User: How does an antibody grip a surface where exposed aromatic rings sit among lysines and arginines? My target is a GRAM domain-containing protein from Staphylococcus.

Target: MEITTNCSLKTFIYRRVSVPGSLTLTNHHLTFASFSLTNSPLNIQIPLEDIKKVKLKKGIFIKSLGIFYNNDWYVFKYFQDDNYNKIYNHLNQKQK

Starting Fv: VH: QVQLVQSGAEVKKPGASVKVSCKASGYTLKRFVIHWVRQAPGQGLEWVGWIDFVNGDTFYAQKFRGRVTMTRDTSISTAYMELSRLRSDDTAVYYCARRRSILIFGALAYWGRGTLVTVSS VL: QAVLTQPPSVSGAPGQRVTISCTGSSSLFEDGEGLHWYQQLPGTAPKLLIYGGDIRRSGVPDRFSGSKSGTSASLAITGLQAEDEADYYCQSVDESSDDEVFGGGTQLTVL

Folding the sequences together gives this model.
């Protein structure tokens, strides 16, 4: 199974900008790949068993998916489709 | 282990400037941000600003823009905060602190012991 | 400027439960996983207790816990002990301005 959504990862590196990229769920990993920063540590592959918490915030205009991994929150915003819902639902099931 | 070692206490007159240092030592990530936070006697914590240690970018709280300058010397792993045109209400302990990671929501996990700056006539 | 509001003081007897509230504008709670709690013992630097809303730092006893709902967060201390007497600060980033914001602090007294 593979579910992909385009989004942005919130980061502190440079004026608190959001880095655009793709977020991909597979059977064993959640992977973020930035569109422009090919050698950045922001490109990350997270084993699903290492995700400690998942949170989804749904506002009228802004949806935010939080992933707690390696003692940090990874926050993804500005989803370009509704696939973030499928990703959240799968990750939330795995938490149980 | 990460340590933030700050320079010693300073006594200054109104109108002067002060420059406080913060040396990072121990195991340190290649990229980190140093925050400066002050606390006047009997008062709460007040954020002053931050400096990105790698590229030198700064961001200052509005209250301090025009009076504060943050710099760093990467060769000795030291960050500096300079505050000019000192007033008596600048009397405070000035802390440096850093996040655990480069992510926007990381907490200030490491703190220096603070530098007392006293501004008196 | 965005403000995190805490009660100025709270008190409790040894063994009791106390809570310390932290409230603010929605821009301080949009990504509420960025809310953190610090303990400051007299004469010392602040020490991180709780980060990411509810995650205890390594070495912090499980009688300390954090929670949040909407634009409010809470630090709870159960089994109150004399060494818990300190000032407690919440902290977040205001997403509208990128300012780091500390609450005004809460002085906890153990009776």
């Amino acid at each position: 199974m593979e579910i992909t959504t385009n989004c942005s990862l919130k980061t502190f590196i440079y004026r608190r900008v959001s880095v655009p990229g793709s977020l991909t769920l597979t059977n064993h990993h959640l992977t973020f790949a930035s569109f422009s920063l090919t050698n950045s540590p922001l490109n990350i592959q997270i084993p699903l068993e290492d995700i400690k918490k998942v949170k989804l915030k749904k506002g009228i205009f802004i949806k935010s998916l939080g992933i707690f991994y390696n003692n940090d929150w990874y926050v993804f915003k500005y989803f370009q489709d509704d696939n973030y819902n499928k990703i959240y639902n799968h990750l939330n099931q795995k938490q149980k | 282990q990460v340590q933030l070692v700050q320079s010693g206490a300073e006594v200054k007159k109104p109108g002067a400037s002060v420059k406080v240092s913060c040396k990072a030592s121990g195991y340190t990530l290649k990229r980190f941000v140093i925050h400066w936070v002050r606390q006047a006697p009997g008062q709460g914590l007040e954020w002053v600003g931050w400096i990105d240690f790698v590229n030198g970018d700064t961001f200052y709280a509005q209250k301090f823009r025009g009076r504060v300058t943050m710099t760093r010397d990467t060769s000795i792993s030291t960050a500096y905060m300079e505050l000019s045109r000192l007033r008596s209400d600048d009397t405070a302990v000035y802390y440096c602190a850093r996040r655990r990671s480069i992510l926007i929501f990381g907490a200030l996990a490491y703190w220096g012991r603070g530098t007392l700056v006293t501004v008196s006539s | 400027q965005a403000v995190l509001t805490q009660p100025p003081s709270v008190s409790g007897a040894p063994g009791q439960r106390v809570t310390i509230s932290c409230t603010g504008s929605s821009s301080l709670f949009e990504d509420g996983e960025g809310l953190h709690w610090y303990q400051q013992l007299p004469g010392t630097a602040p020490k991180l207790l709780i980060y990411g809303g509810d995650i205890r730092r390594s070495g912090v006893p499980d009688r300390f816990s954090g929670s949040k709902s909407g634009t409010s967060a809470s630090l709870a201390i159960t089994g109150l002990q004399a060494e818990d007497e300190a000032d407690y600060y919440c902290q977040s980033v205001d997403e509208s301005s990128d300012d780091e914001v500390f609450g005004g602090g809460t002085q906890l007294t153990v009776l």

Expert: It has to cover nonpolar surface while leaving nearby charges paired or solvated. All structures and binding effects here are computed, not measured. H: and L: mark the binder's heavy and light chains, each numbered sequentially; target residues have no prefix.

User: Does H:N55I with L:G52M help or hurt?

Expert: It hurts predicted binding, so the start remains the parent. H:N55 in CDR-H2 grazes I13 and Y14, and L:G52 in CDR-L2 grazes W73. Methionine may crowd that ring, but the variant has no reliable pose to show it.

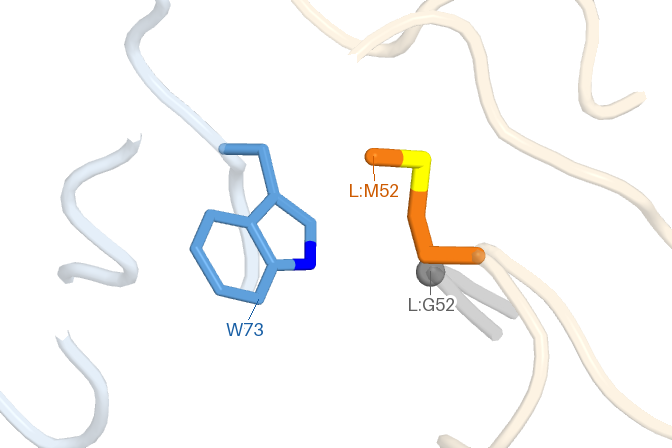
L:G52M beside W73, with the old side chain gray, the new one orange and target residues blue. Only one of the repeated predictions is pictured each time, with dashes for its possible hydrogen bonds; the text counts only contacts that most of the models share.

User: Do H:I104L and H:G106D make a better or a worse binder?

Expert: A worse one, by prediction. In the parent's CDR-H3, H:I104 rests against K10 and F12, while H:G106 skims D72. A new carboxylate could repel D72, though the modelled complex is too uncertain to confirm that.

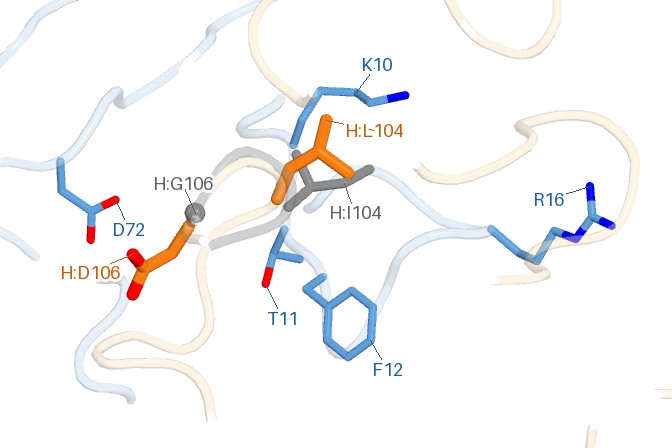
H:I104L and H:G106D with K10, F12, R16 and D72.

User: True or false: H:V33A with L:G32D boosts affinity.

Expert: True, predicted affinity rises greatly, and this becomes the parent. In CDR-H1, H:V33 contacts F12, whereas alanine meets Y14, as H:W50 and H:D52 now do. L:G32 in CDR-L1 has no stable contact, and aspartate only brushes K57. A smaller side chain may let Y14 settle in, and an acid may suit the basic surroundings, but neither effect is isolated.

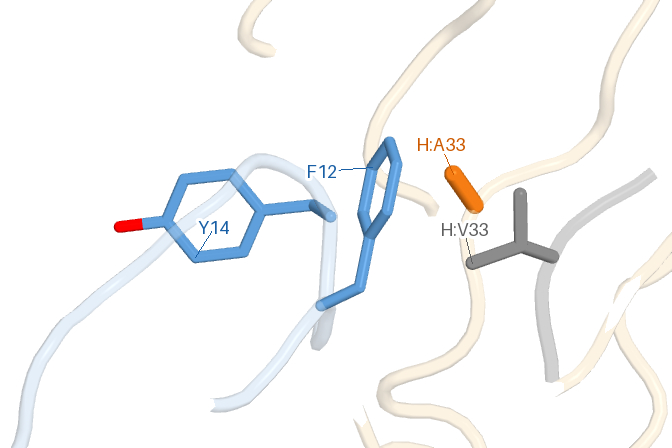
H:V33A with F12 and Y14.

User: Do L:G52V and L:V93Y cost us any binding?

Expert: Yes, predicted binding drops. Both positions go from glancing contact to real packing: L:V52 against W73, and L:Y93 in CDR-L3 against F12 and R16, with a hydrogen bond to R16. However, H:I104 and L:E95 lose contacts with R16, and L:E33 loses a salt bridge to K57. The added bulk may displace useful neighbors.

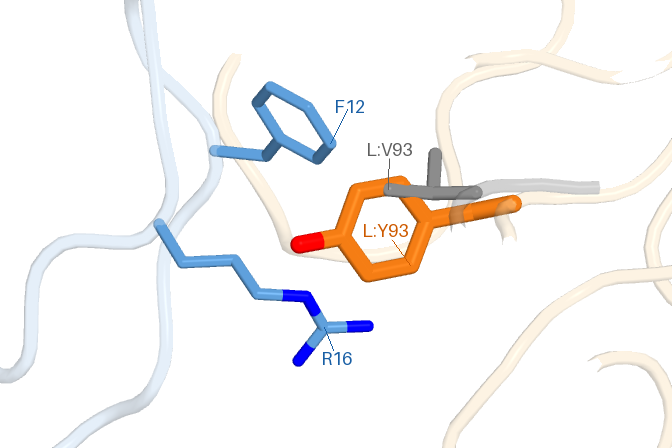
L:V93Y with F12 and R16.

User: Does H:D52A with L:I55P help or hurt?

Expert: It helps in the prediction, and both carry forward. H:52 in CDR-H2 still contacts Y14, and L:55 in CDR-L2 still contacts F68. Around them, H:V54 reaches Y14, the L:G52 backbone bonds to W73, and L:D54 pairs with K53. Removing a charge beside Y14 plausibly makes the ring easier to bury, though proline may contribute.

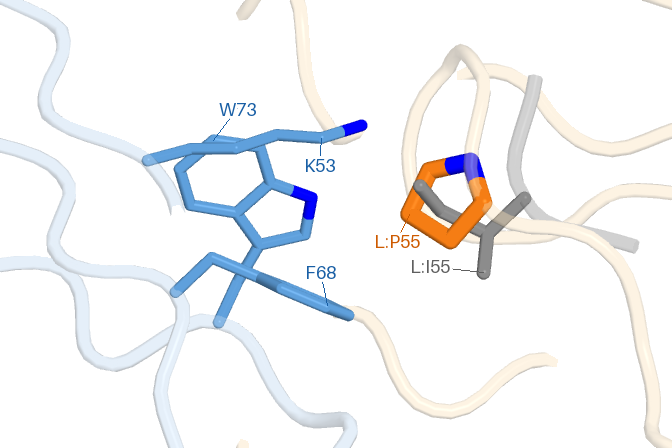
L:I55P with K53, F68 and W73.

User: Is the binder better or worse with H:R100K and L:D54N?

Expert: Worse, as modelled. Lysine keeps the hydrogen bond from H:100, in CDR-H3, to the N71 backbone but lacks arginine's salt bridge to D72. Asparagine reduces the salt bridge between L:54 and K53 to a hydrogen bond. Either lost charge pair could explain the decline.

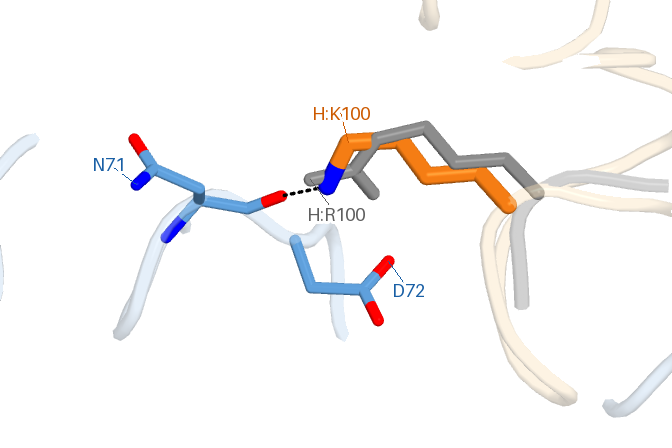
H:R100K with N71 and D72.

User: True or false: H:R31K with H:F105R raises affinity.

Expert: False; computed affinity stays about level, and the parent stands. H:31 in CDR-H1 leaves P41 and merely grazes I13, while H:105 in CDR-H3 moves from W73 and V75 to F12. New hydrogen bonds from H:N55 and H:R99 to the F12–Y14 loop may offset the loss of the bridge between H:R100 and D72.

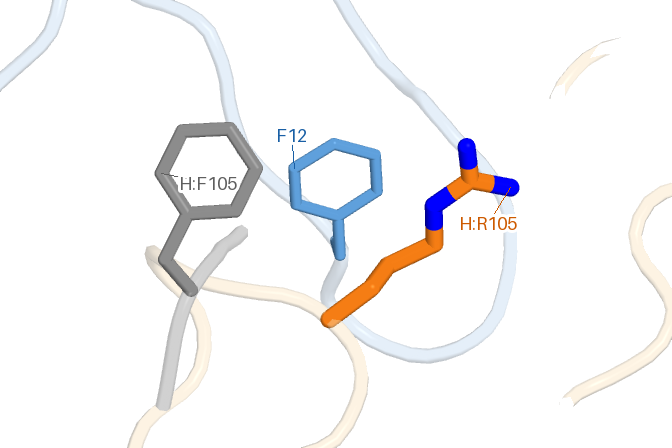
H:F105R near F12, with the old binder laid onto the new pose.

User: Is there a binding cost to H:R99F with L:D98T?

Expert: Yes, binding is expected to weaken. Either side chain at H:99 lies against F12, and L:98 in CDR-L3 gives up a faint contact with R16. H:I104 shifts from K10, R16 and V75 toward D72 and W73, so the cost may come from rearranging CDR-H3.

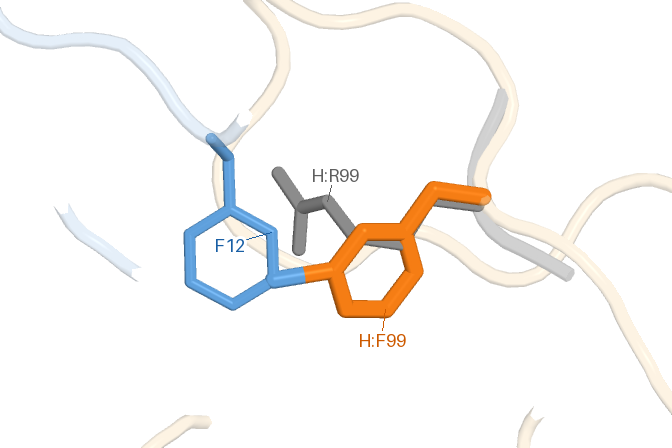
H:R99F beside F12.

User: Do H:R31L and H:I104T help or hurt?

Expert: Neither, by prediction, so they are not kept. H:31 exchanges P41 for light contact with F12–Y14. Threonine trades isoleucine's broad packing across K10, T11, F12, R16 and V75 for a hydrogen bond to D72. H:F105 picks up K10 and F12, which may compensate.

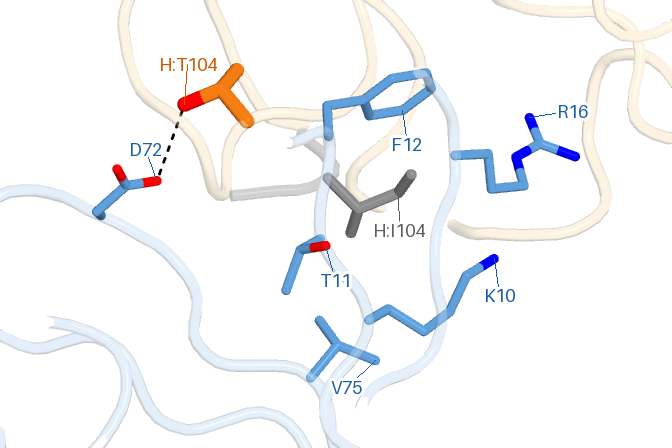
H:I104T with K10, T11, F12, R16, D72 and V75.

User: Would H:F105S with L:P55I give a better or a worse binder?

Expert: A better one in the model, and it is the new parent. Phenylalanine covers W73 and V75; serine stays against W73 and hydrogen bonds to its backbone and to D72. L:55, back to isoleucine, keeps F68. Salt bridges also form from L:E30 to K77 and L:D32 to K57. A small hydroxyl seems suited to this polar spot, although the reversion may share the credit.

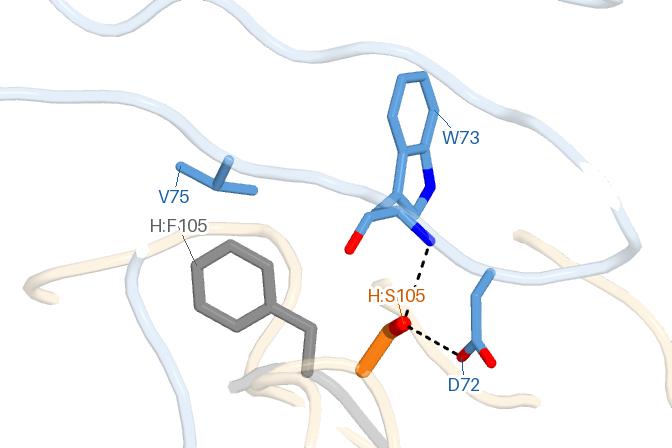
H:F105S with D72, W73 and V75.

User: True or false: H:F59L with H:I104L improves affinity.

Expert: False; predicted affinity holds, and the parent is unchanged. H:59 in CDR-H2 only skims R15 either way. Leucine at H:104 loses T11 but retains K10, F12 and V75, apparently enough to preserve the packing.

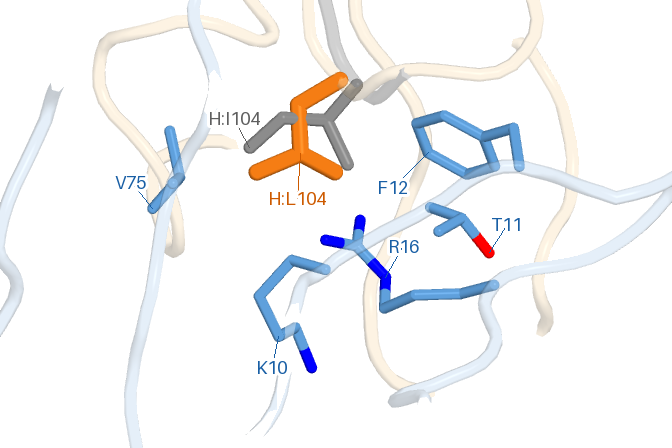
H:I104L with K10, T11, F12, R16 and V75.

User: Do we lose any binding with H:A33Y and L:G52P?

Expert: Yes, the predicted loss is large. H:A33 lightly touches Y14 in this parent, whereas tyrosine presses against I13 and Y14. Proline turns a marginal W73 contact into packing and a backbone hydrogen bond. Yet H:K30 and H:V54 lose Y14, and H:W50 loses R15, suggesting that extra bulk disturbs the fit around that loop.

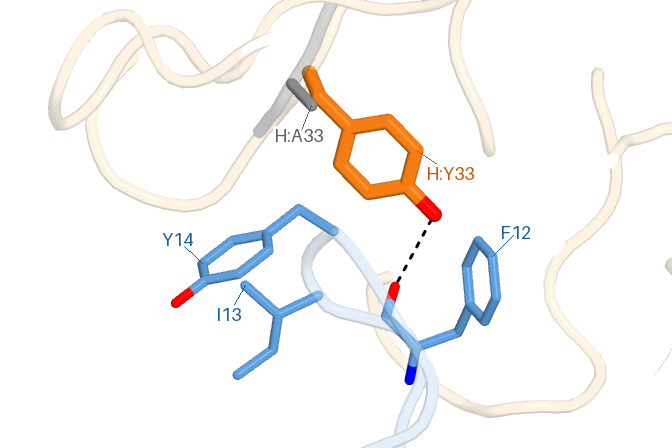
H:A33Y with F12, I13 and Y14.

User: Does H:I104Q with L:D31N help or hurt?

Expert: It hurts computed binding. Glutamine keeps V75 but lets go of K10, T11 and F12. L:D31 in CDR-L1 bridges K10, R16 and K77, while asparagine finds no lasting partner. The pose shifts and neighboring acids take over those charges, apparently without making up the loss.

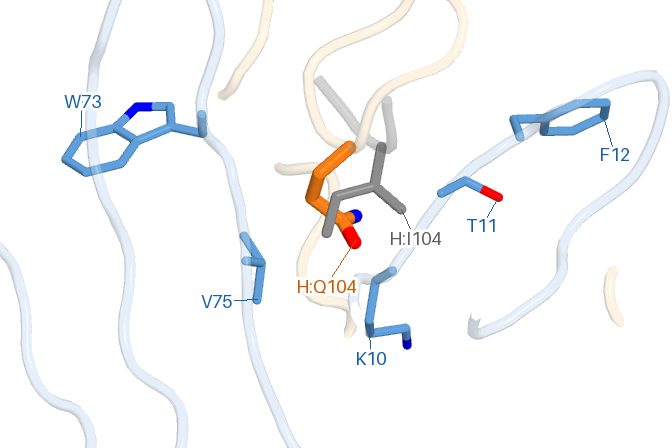
H:I104Q with K10, T11, F12, W73 and V75.

User: Better or worse with H:L103Y and L:Y51M?

Expert: Worse, the prediction says. Tyrosine at H:103 in CDR-H3 keeps D72 and Y74 but swaps L9 for I44. Framework residue L:Y51 lies against N71 and bonds to its backbone, whereas methionine hardly reaches it. The missing hydroxyl or the altered packing could be responsible.

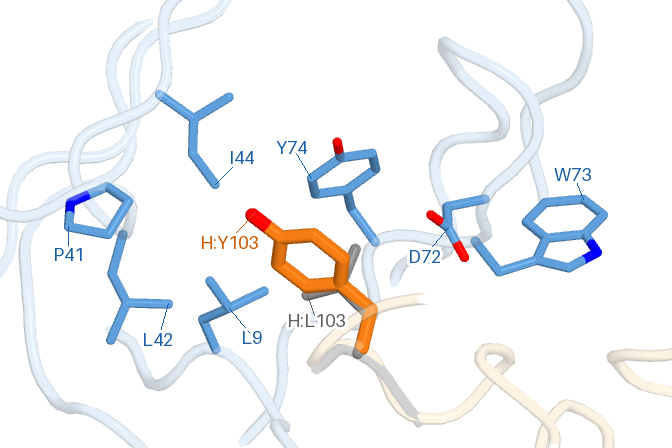
H:L103Y with L9, I44, D72 and Y74.

User: True or false: H:R100K with H:S105D boosts affinity.

Expert: False; modelled affinity falls. Lysine again keeps the N71 bond without the D72 salt bridge. Aspartate abandons serine's bonds to D72 and W73 for contact with F12 and a bridge to R16, perhaps repelled by D72. H:I104 also loses K10 and T11.

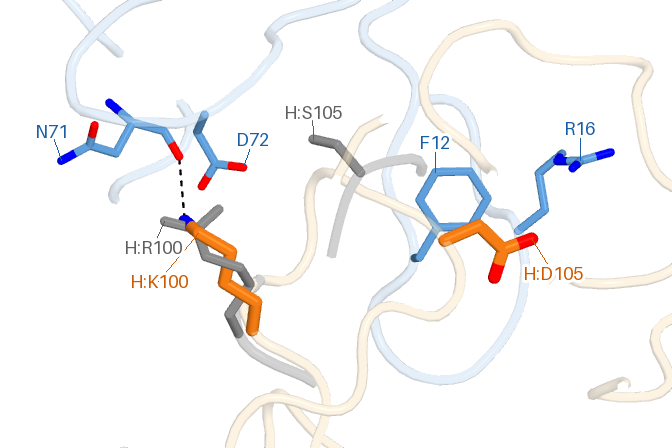
H:S105D and H:R100K with F12, R16, N71 and D72, with the old binder laid onto the new pose.

User: Do H:R100Q and L:E95G cost anything in binding?

Expert: Yes, predicted binding declines. Glutamine holds neither N71 nor D72, and glycine removes the CDR-L3 salt bridge to R16. H:I104 also slips off T11 and F12. The lost charge pairs are a likely cause, though their shares are unknown.

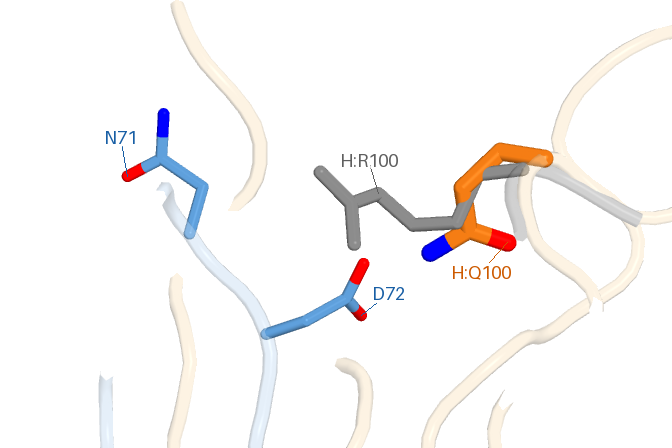
H:R100Q with N71 and D72.

User: Which design ranks best overall?

Expert: The one carrying H:V33A, H:D52A, H:F105S and L:G32D, which is predicted to bind far better than the start.

Its sequence: VH: QVQLVQSGAEVKKPGASVKVSCKASGYTLKRFAIHWVRQAPGQGLEWVGWIAFVNGDTFYAQKFRGRVTMTRDTSISTAYMELSRLRSDDTAVYYCARRRSILISGALAYWGRGTLVTVSS VL: QAVLTQPPSVSGAPGQRVTISCTGSSSLFEDDEGLHWYQQLPGTAPKLLIYGGDIRRSGVPDRFSGSKSGTSASLAITGLQAEDEADYYCQSVDESSDDEVFGGGTQLTVL

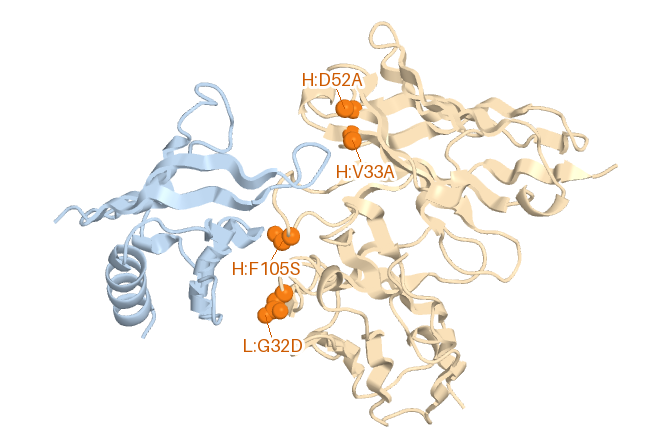
The whole final complex, target pale blue and binder pale orange, with side chains that differ from the start as orange spheres.

User: What does this target want from a binder?

Expert: The predictions favor a CDR-H3 with both nonpolar and polar contacts. H:I102 pairs backbone to backbone with F12, H:L103 covers L9 and Y74, and isoleucine or leucine at H:104 spans K10, F12 and V75, though threonine is tolerated in a variant retaining H:F105. Arginine at H:100 and serines at H:101 and H:105 engage D72, while L:Y51 holds N71.

They also favor acids at L:30 through L:33 and at L:95, facing K10, R16, K55, K57 and K77, and small residues at H:33 and H:52, where Y14 meets H:W50 and H:V54.

Because the mutations come in pairs, individual blame is tentative. Still, the predictions argue against enlarging L:G52 or H:A33, replacing H:R100, or neutralizing acids that form salt bridges. A larger side chain can gain contacts of its own while its neighbors lose theirs.